# Nanobody interface with a Phormidesmis toxin

The target was a toxin from Phormidesmis, possibly a single domain of it. Its largely helical site posed a mixed chemical problem: aliphatic and aromatic side chains lay among amides and charges, so a binder had to cover greasy surface without stranding polar groups.

Target sequence: MVSRCLLLKLSLTQQARSDLADIQAFTIERFGLEQWPIYQKRINDALLRLRSSPMIGKQVEGLPATYRRYHLGRPKGAHLVYYKTDASELLILRVVHDSRDQSGITW

Starting nanobody: QVQLVESGGGLVQPGRSLRLSCAASGYTLSDDITAWYRQAPGKQRELVASIGSRGTTIYADSVKGRFTISRDNGKNTVYLQMNSLKPEDTAVYYCNVFVLGYWGQGTQVTVSS

Structure prediction before any mutation:
Amino acid sequence: MVSRCLLLKLSLTQQARSDLADIQAFTIERFGLEQWPIYQKRINDALLRLRSSPMIGKQVEGLPATYRRYHLGRPKGAHLVYYKTDASELLILRVVHDSRDQSGITW
Amino acid sequence: QVQLVESGGGLVQPGRSLRLSCAASGYTLSDDITAWYRQAPGKQRELVASIGSRGTTIYADSVKGRFTISRDNGKNTVYLQMNSLKPEDTAVYYCNVFVLGYWGQGTQVTVSS
Repeated sequence: MVSRCLLLKLSLTQQARSDLADIQAFTIERFGLEQWPIYQKRINDALLRLRSSPMIGKQVEGLPATYRRYHLGRPKGAHLVYYKTDASELLILRVVHDSRDQSGITW
Repeated sequence: QVQLVESGGGLVQPGRSLRLSCAASGYTLSDDITAWYRQAPGKQRELVASIGSRGTTIYADSVKGRFTISRDNGKNTVYLQMNSLKPEDTAVYYCNVFVLGYWGQGTQVTVSS
């Protein structure tokens, strides 16, 4: 075997967990209950992709090089996942709508 | 290993109550959004209720005032209290956590006169 698959430990900050709750509420209010399972799956798939390939996001300008962001794609995903990673962990810092002023985001 | 185990389903008459439990091992439910979904034969799975890490709850309009979601952090268990059950509530009920998307195997609720 050339290498074993090493899965990072996935963790979320308290603020990231709050962000996800807000996204659920907004998605249901704006698009209805039927859309939440669809968007939930999209977010889950993105988090799993980041765990297996953490370098696919972009480095965040103005922050240390370990801070990255990943854009949840269209057509109905408009959120940025802010995260940092080391050799053993993927830490989700924030999940914010891409229309939000990123300069005001707290970590 | 993460496991979600639902229990408390059964066959009941209309107007009666059931309490579903979702017990987790290998995962701390208070760190995530935990939800109850249901799927009736021939229908898509739909969100019934959810409870967030801070305790915020969301309910489908069809169950508001009749169903209550709650969490016991000491038992790492989320409950769905289902009052005033109707035949339309007949479905398999599934427990789900948002992050990583784990699902239980489901518990059948049948409301029949």

All structures came from modelling, and every effect on binding was computed from them, not measured. Numbering runs sequentially along each chain, without an antibody scheme. Each mutant was compared with the parent, the best design up to that point.

## R54V and I58Y

The R54V/I58Y mutant was predicted to associate with the target less readily than the parent. In the binder's CDR2, Arg54 had only grazed target Ser18, while Ile58 lay against target Gln24, Ala25 and Ile28. The mutant could not be placed reliably; a tyrosine ring may have been too large for that helical surface.

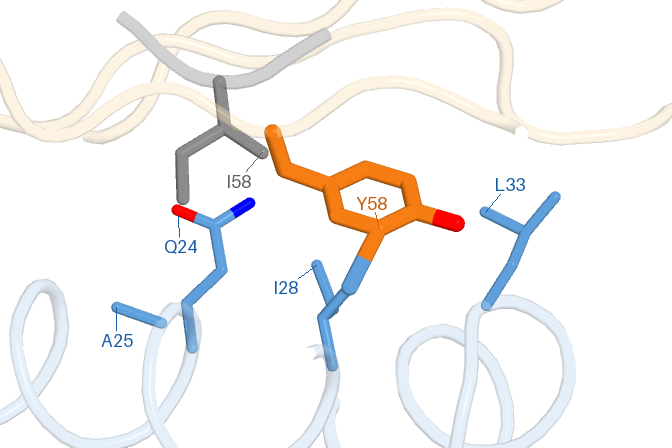
I58Y beside target Gln24, Ala25 and Ile28, with the old side chain gray, the new one orange and target residues blue. Here and below, any dashes link polar atoms that lie close in one sampled model; the discussion ignores those that don't recur across predictions.

## F98N and L100Y

In a word, the prediction for F98N/L100Y was worse. In CDR3, Phe98 had covered target Leu20, Trp36, Gln40, Ile43 and Asn44, and Leu100 had met target Leu10 and Leu48. No dependable model emerged. Both changes put polar groups where hydrocarbon had been, which plausibly suited these patches poorly.

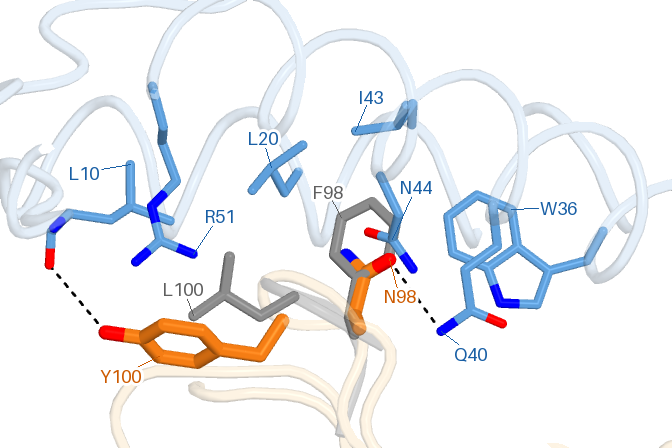
F98N and L100Y with target Leu10, Leu20, Trp36 and Asn44.

## I33V and S53T

The predicted affinity of I33V/S53T was lower than the parent's. Ile33 in CDR1 had rested on target Leu20, Ala21 and Gln24, and Ser53 in CDR2 on target Arg17. One change removed a carbon and the other added one, but the mutant's position was too uncertain to show which mattered.

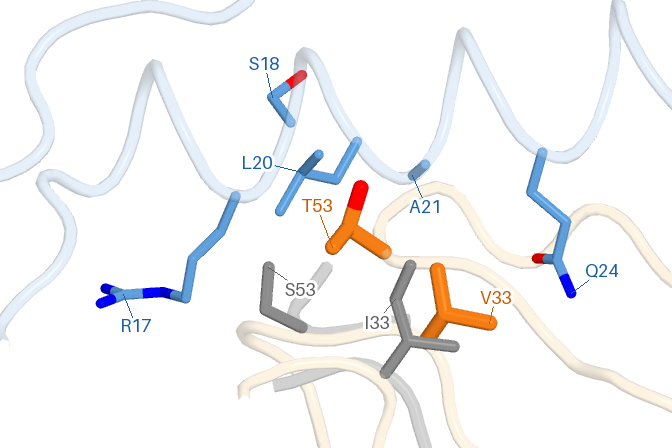
I33V and S53T near target Arg17, Leu20, Ala21 and Gln24.

## D31L and G52S

The D31L/G52S mutant was predicted to associate more readily and became the parent. In CDR1, Leu31 kept Asp31's packing against target Arg17 but lost its backbone hydrogen bond. In CDR2, Ser52 brushed target Ala21, where glycine had made no lasting contact. Elsewhere, binder Arg54 gained a hydrogen bond to the backbone of target Ser18, and binder Leu100 a backbone bond to target Asn44. The benefit may therefore have come from a small resettling of the loops.

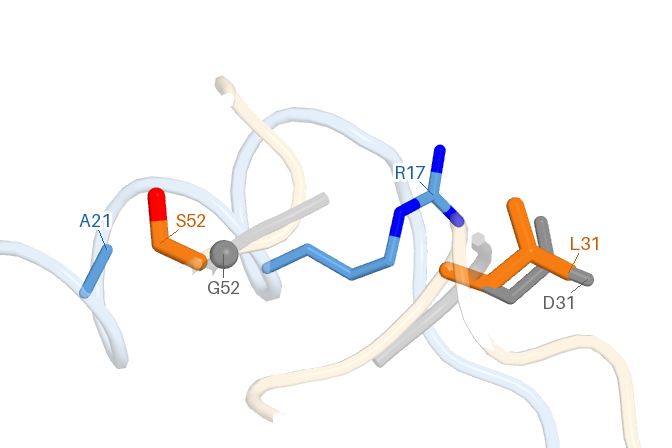
D31L and G52S beside target Arg17 and Ala21.

## I58V and V99W

Put briefly, I58V/V99W was far worse in the prediction, and no convincing complex was found. Binder Ile58 had contacted target Gln24 and Ile28, and Val99 in CDR3 had sat on Leu12 of a target strand. Valine could have left a gap at the first site, or tryptophan could have crowded the second.

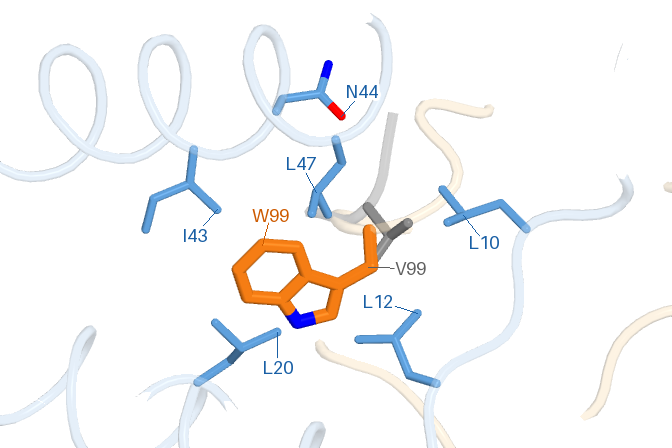
V99W with target Leu10, Leu12, Leu20 and Ile43.

## S50L and F98S

Computed affinity for S50L/F98S fell far below the parent's. Ser50 in CDR2 had hydrogen-bonded to target Gln24, which a leucine side chain cannot do. Serine at binder position 98 offered little to replace the ring's cover of target Leu20, Trp36, Gln40 and Ile43. Either loss might explain why the model never settled.

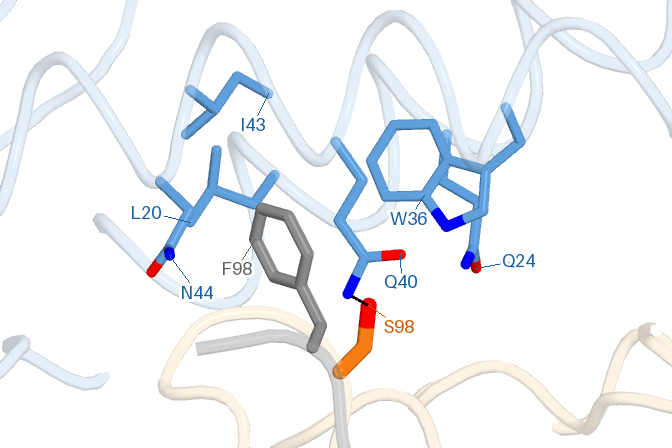
F98S facing target Leu20, Trp36, Gln40 and Ile43.

## S50Y and V97L

The S50Y/V97L mutant was expected to associate far less readily than the parent, and its placement was unreliable. Tyrosine kept a hydroxyl at binder position 50, but probably held it too far out to reproduce the bond to target Gln24. Val97 in CDR3 had only skimmed target Gln40, so its contacts said little about leucine's effect.

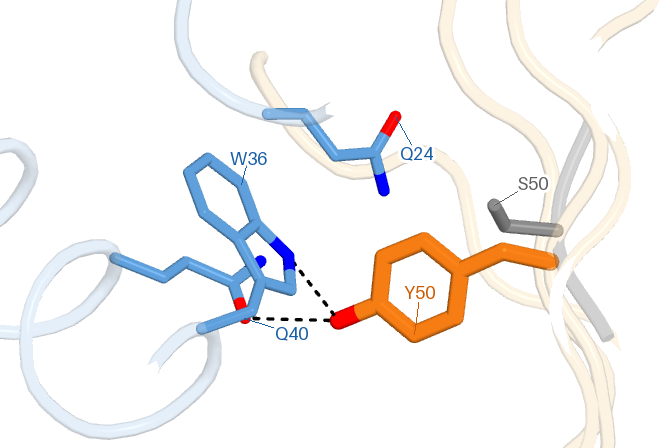
S50Y near target Gln24, Trp36 and Gln40.

## S50A and L100M

The computed verdict on S50A/L100M was much worse. Binder Ala50 lost the hydrogen bond to target Gln24 and scarcely reached it. Binder Met100 only grazed target Leu10, giving up leucine's packing on Leu10 and Leu48 and its backbone bond to Asn44. Since small, medium and large replacements for Ser50 had all fared badly, its well-placed hydroxyl seemed important, although it was never changed alone.

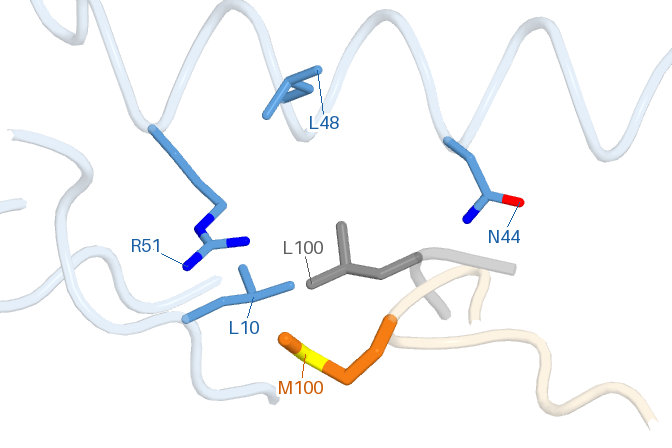
L100M with target Leu10, Asn44, Leu48 and Arg51.

## N96L and V97L

The modelled affinity of N96L/V97L was far lower than the parent's, with no trustworthy structure. Asn96 in CDR3 had hydrogen-bonded to target Gln40, which binder Val97 only brushed. Leucine matches asparagine roughly in size but lacks its amide, so it may have left the glutamine without a partner.

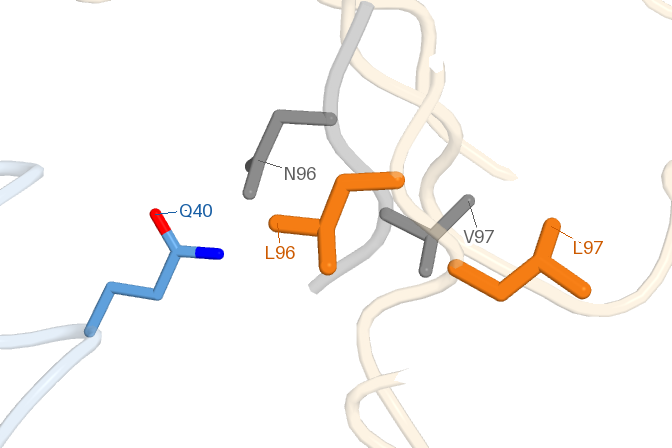
N96L and V97L beside target Gln40.

## L31Y and F98Y

The L31Y/F98Y mutant was predicted to associate less readily than the parent. Binder Tyr31 still lay against target Arg17, and Tyr98 kept phenylalanine's packing but lost a backbone bond to target Gln40. Binder Arg54 released the backbone of target Ser18, while Leu100 left target Leu48 and ceded its Asn44 bond to binder Val99. The larger side chains apparently shifted the interface without adding useful contact.

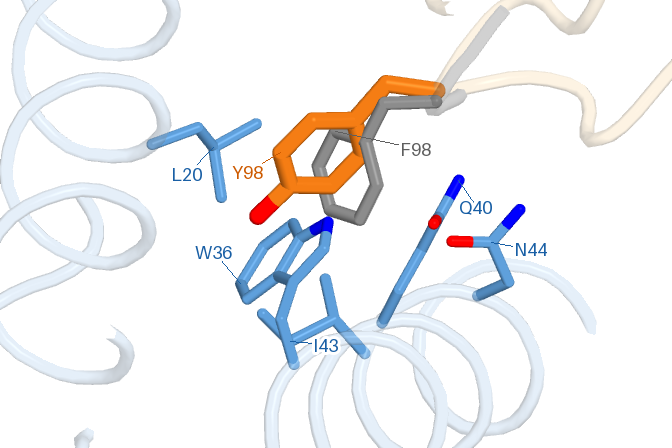
F98Y against target Leu20, Trp36, Gln40, Ile43 and Asn44.

## S52A and N96V

In short, S52A/N96V was predicted to be far worse, and its binding mode stayed uncertain. Binder Ser52 had made only glancing contact with target Ala21, whereas valine at position 96 could not replace asparagine's bond to target Gln40. As with N96L, the missing amide was a likely cause, though unproven.

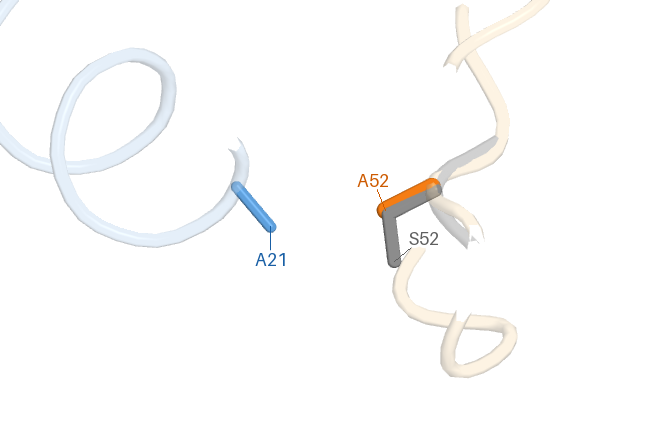
S52A near target Ala21, with the mutant laid onto the parent's pose.

## L31R and I33L

Affinity for L31R/I33L was computed to be lower than the parent's. Binder Arg31 brought a positive charge close to target Arg17, where leucine had simply packed. Binder Leu33 kept the contact with target Gln24 and added Ala21, and binder Asp32 gained a salt bridge to Arg17. Charge repulsion, together with the loss of binder Arg54's bond to the target Ser18 backbone, probably outweighed these gains.

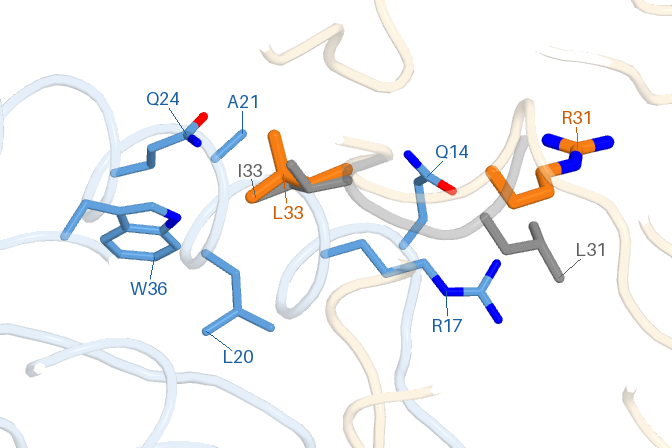
L31R and I33L with target Arg17, Ala21 and Gln24.

## S53G and R54G

The S53G/R54G mutant was expected to associate less readily than the parent. Binder Ser53 had hardly touched target Arg17, but Arg54 had hydrogen-bonded to target Ser18 and formed a salt bridge with Asp22. Neither glycine kept a steady contact, making the arginine the likelier loss. Binder Leu100 also left target Leu48, and its Asn44 bond passed to binder Val99.

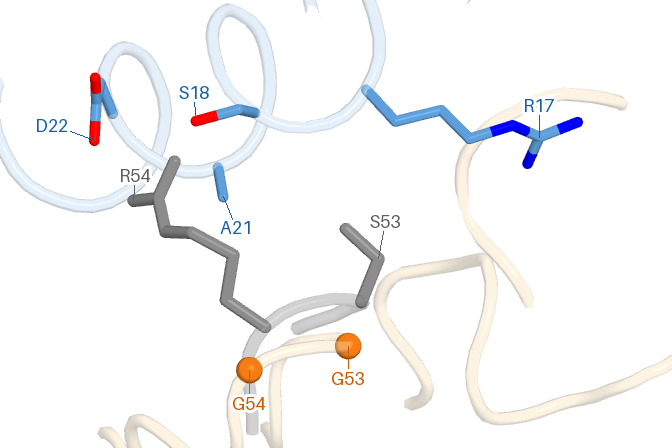
S53G and R54G near target Arg17, Ser18 and Asp22.

## L31E and F98V

In a word, the prediction for L31E/F98V was better, and it became the parent. Binder Glu31 packed against target Arg17 as leucine had, now with a complementary charge. Val98 kept target Trp36, Gln40 and the backbone bond to Asn44, but gave up Leu20, Ile43 and the backbone bond to Gln40. Binder Leu100 lost its packing on target Leu10 and Leu48, and Val99 took over its Asn44 bond. These thinner contacts did not explain the gain, although the charge match may have helped.

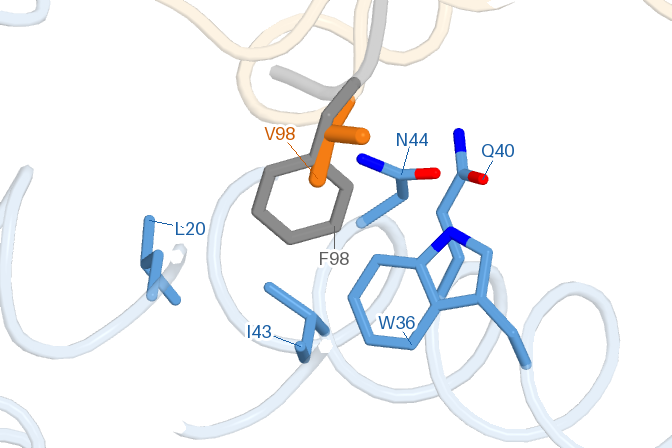
F98V with target Leu20, Trp36, Gln40, Ile43 and Asn44.

## S53M and V98M

The predicted affinity of S53M/V98M was below the parent's. Binder Met53 packed against target Arg17, which serine had only grazed, and Met98 added target Leu20 to valine's contacts. The extra packing left the decline unexplained, though ordering two flexible side chains might have carried a cost.

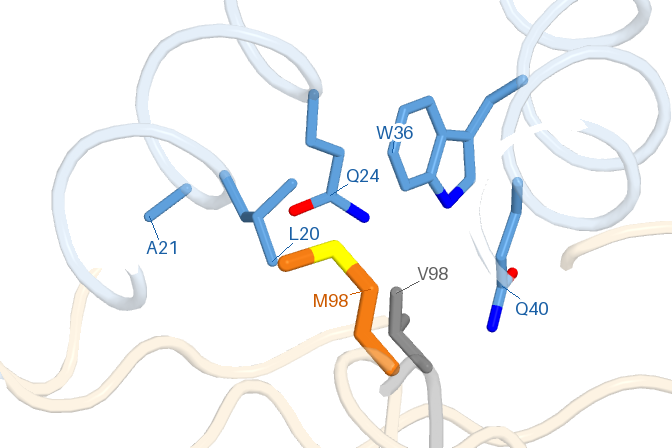
V98M near target Leu20, Trp36 and Gln40.

## L100G and G101D

The L100G/G101D mutant was predicted to associate more readily and became the parent. By then, binder Leu100 only skimmed target Leu10, Asn44 and Arg51, and Gly101 only brushed Asn44. The new Gly100 made a backbone bond to Asn44, and Asp101 hydrogen-bonded to target Gln40, displacing or replacing bonds from binder Val99 and framework Tyr37, respectively. Shedding an underused side chain may have let CDR3 meet these amides more comfortably.

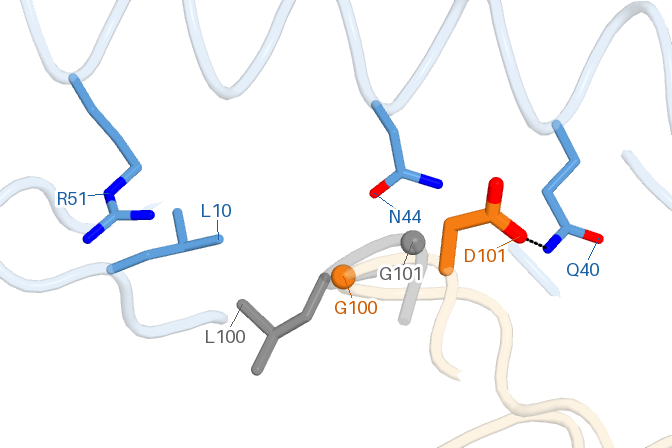
L100G and G101D with target Leu10, Gln40, Asn44 and Arg51.

## R54G and D101G

Summed up, R54G/D101G was predicted to be far worse, and no reliable complex was obtained. The glycines removed binder Arg54's links to target Ser18 and Asp22 and binder Asp101's bond to target Gln40. Losing polar anchors on two helices at once was a plausible cause, but their shares could not be separated.

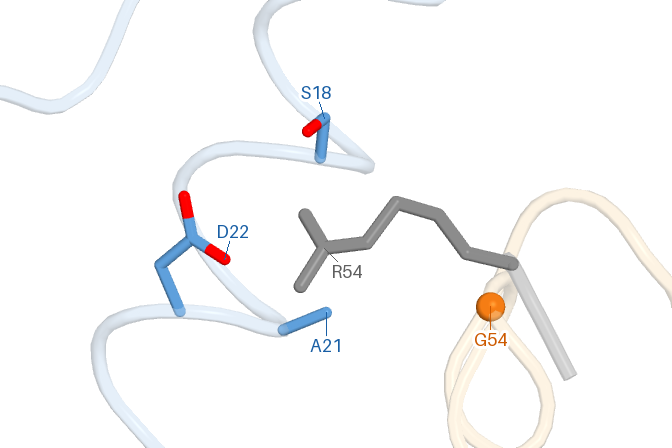
R54G beside target Ser18, Ala21 and Asp22.

## The best design and what the target favors

The best design carried D31E, G52S, F98V, L100G and G101D. It was predicted to bind far better than the starting nanobody, with a confidently modelled interface.

Final nanobody: QVQLVESGGGLVQPGRSLRLSCAASGYTLSEDITAWYRQAPGKQRELVASISSRGTTIYADSVKGRFTISRDNGKNTVYLQMNSLKPEDTAVYYCNVVVGDYWGQGTQVTVSS

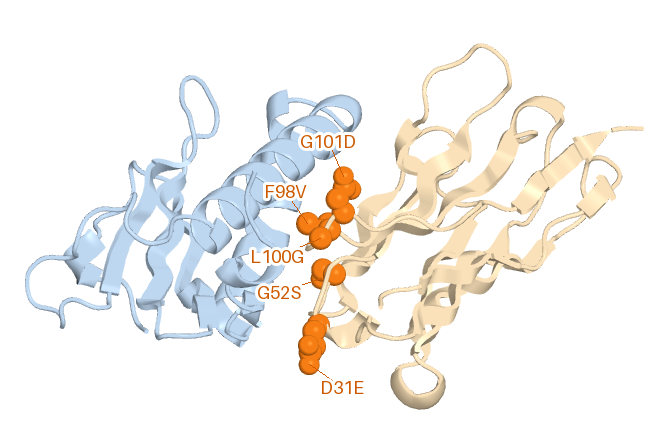
The whole final complex, with the target pale blue, the binder pale orange and side chains that differ from the start as orange spheres.

Because changes came in pairs, preferences at single positions remain inferences. The predictions favored complementary charges along one target helix: binder Glu31 ended in a salt bridge with Arg17, and binder Arg54 engaged Ser18 and Asp22. They also favored partners for the target's amides, with a small hydroxyl at binder position 50 for Gln24, Asn96 and Asp101 for Gln40, and the backbone of Val98 and Gly100 for Asn44.

Around these, aliphatic side chains carried most of the packing: binder Ile33 on target Ala21 and Gln24, Ile58 on Gln24, Ala25 and Ile28, Val98 on Trp36, and Val99 on Leu12. Framework Tyr37 and Leu47 covered target Pro37 and Leu33. The predictions argued against a positive charge beside target Arg17, stripping the polar side chains from binder positions 50, 54 or 96, and adding bulk merely to gain contact.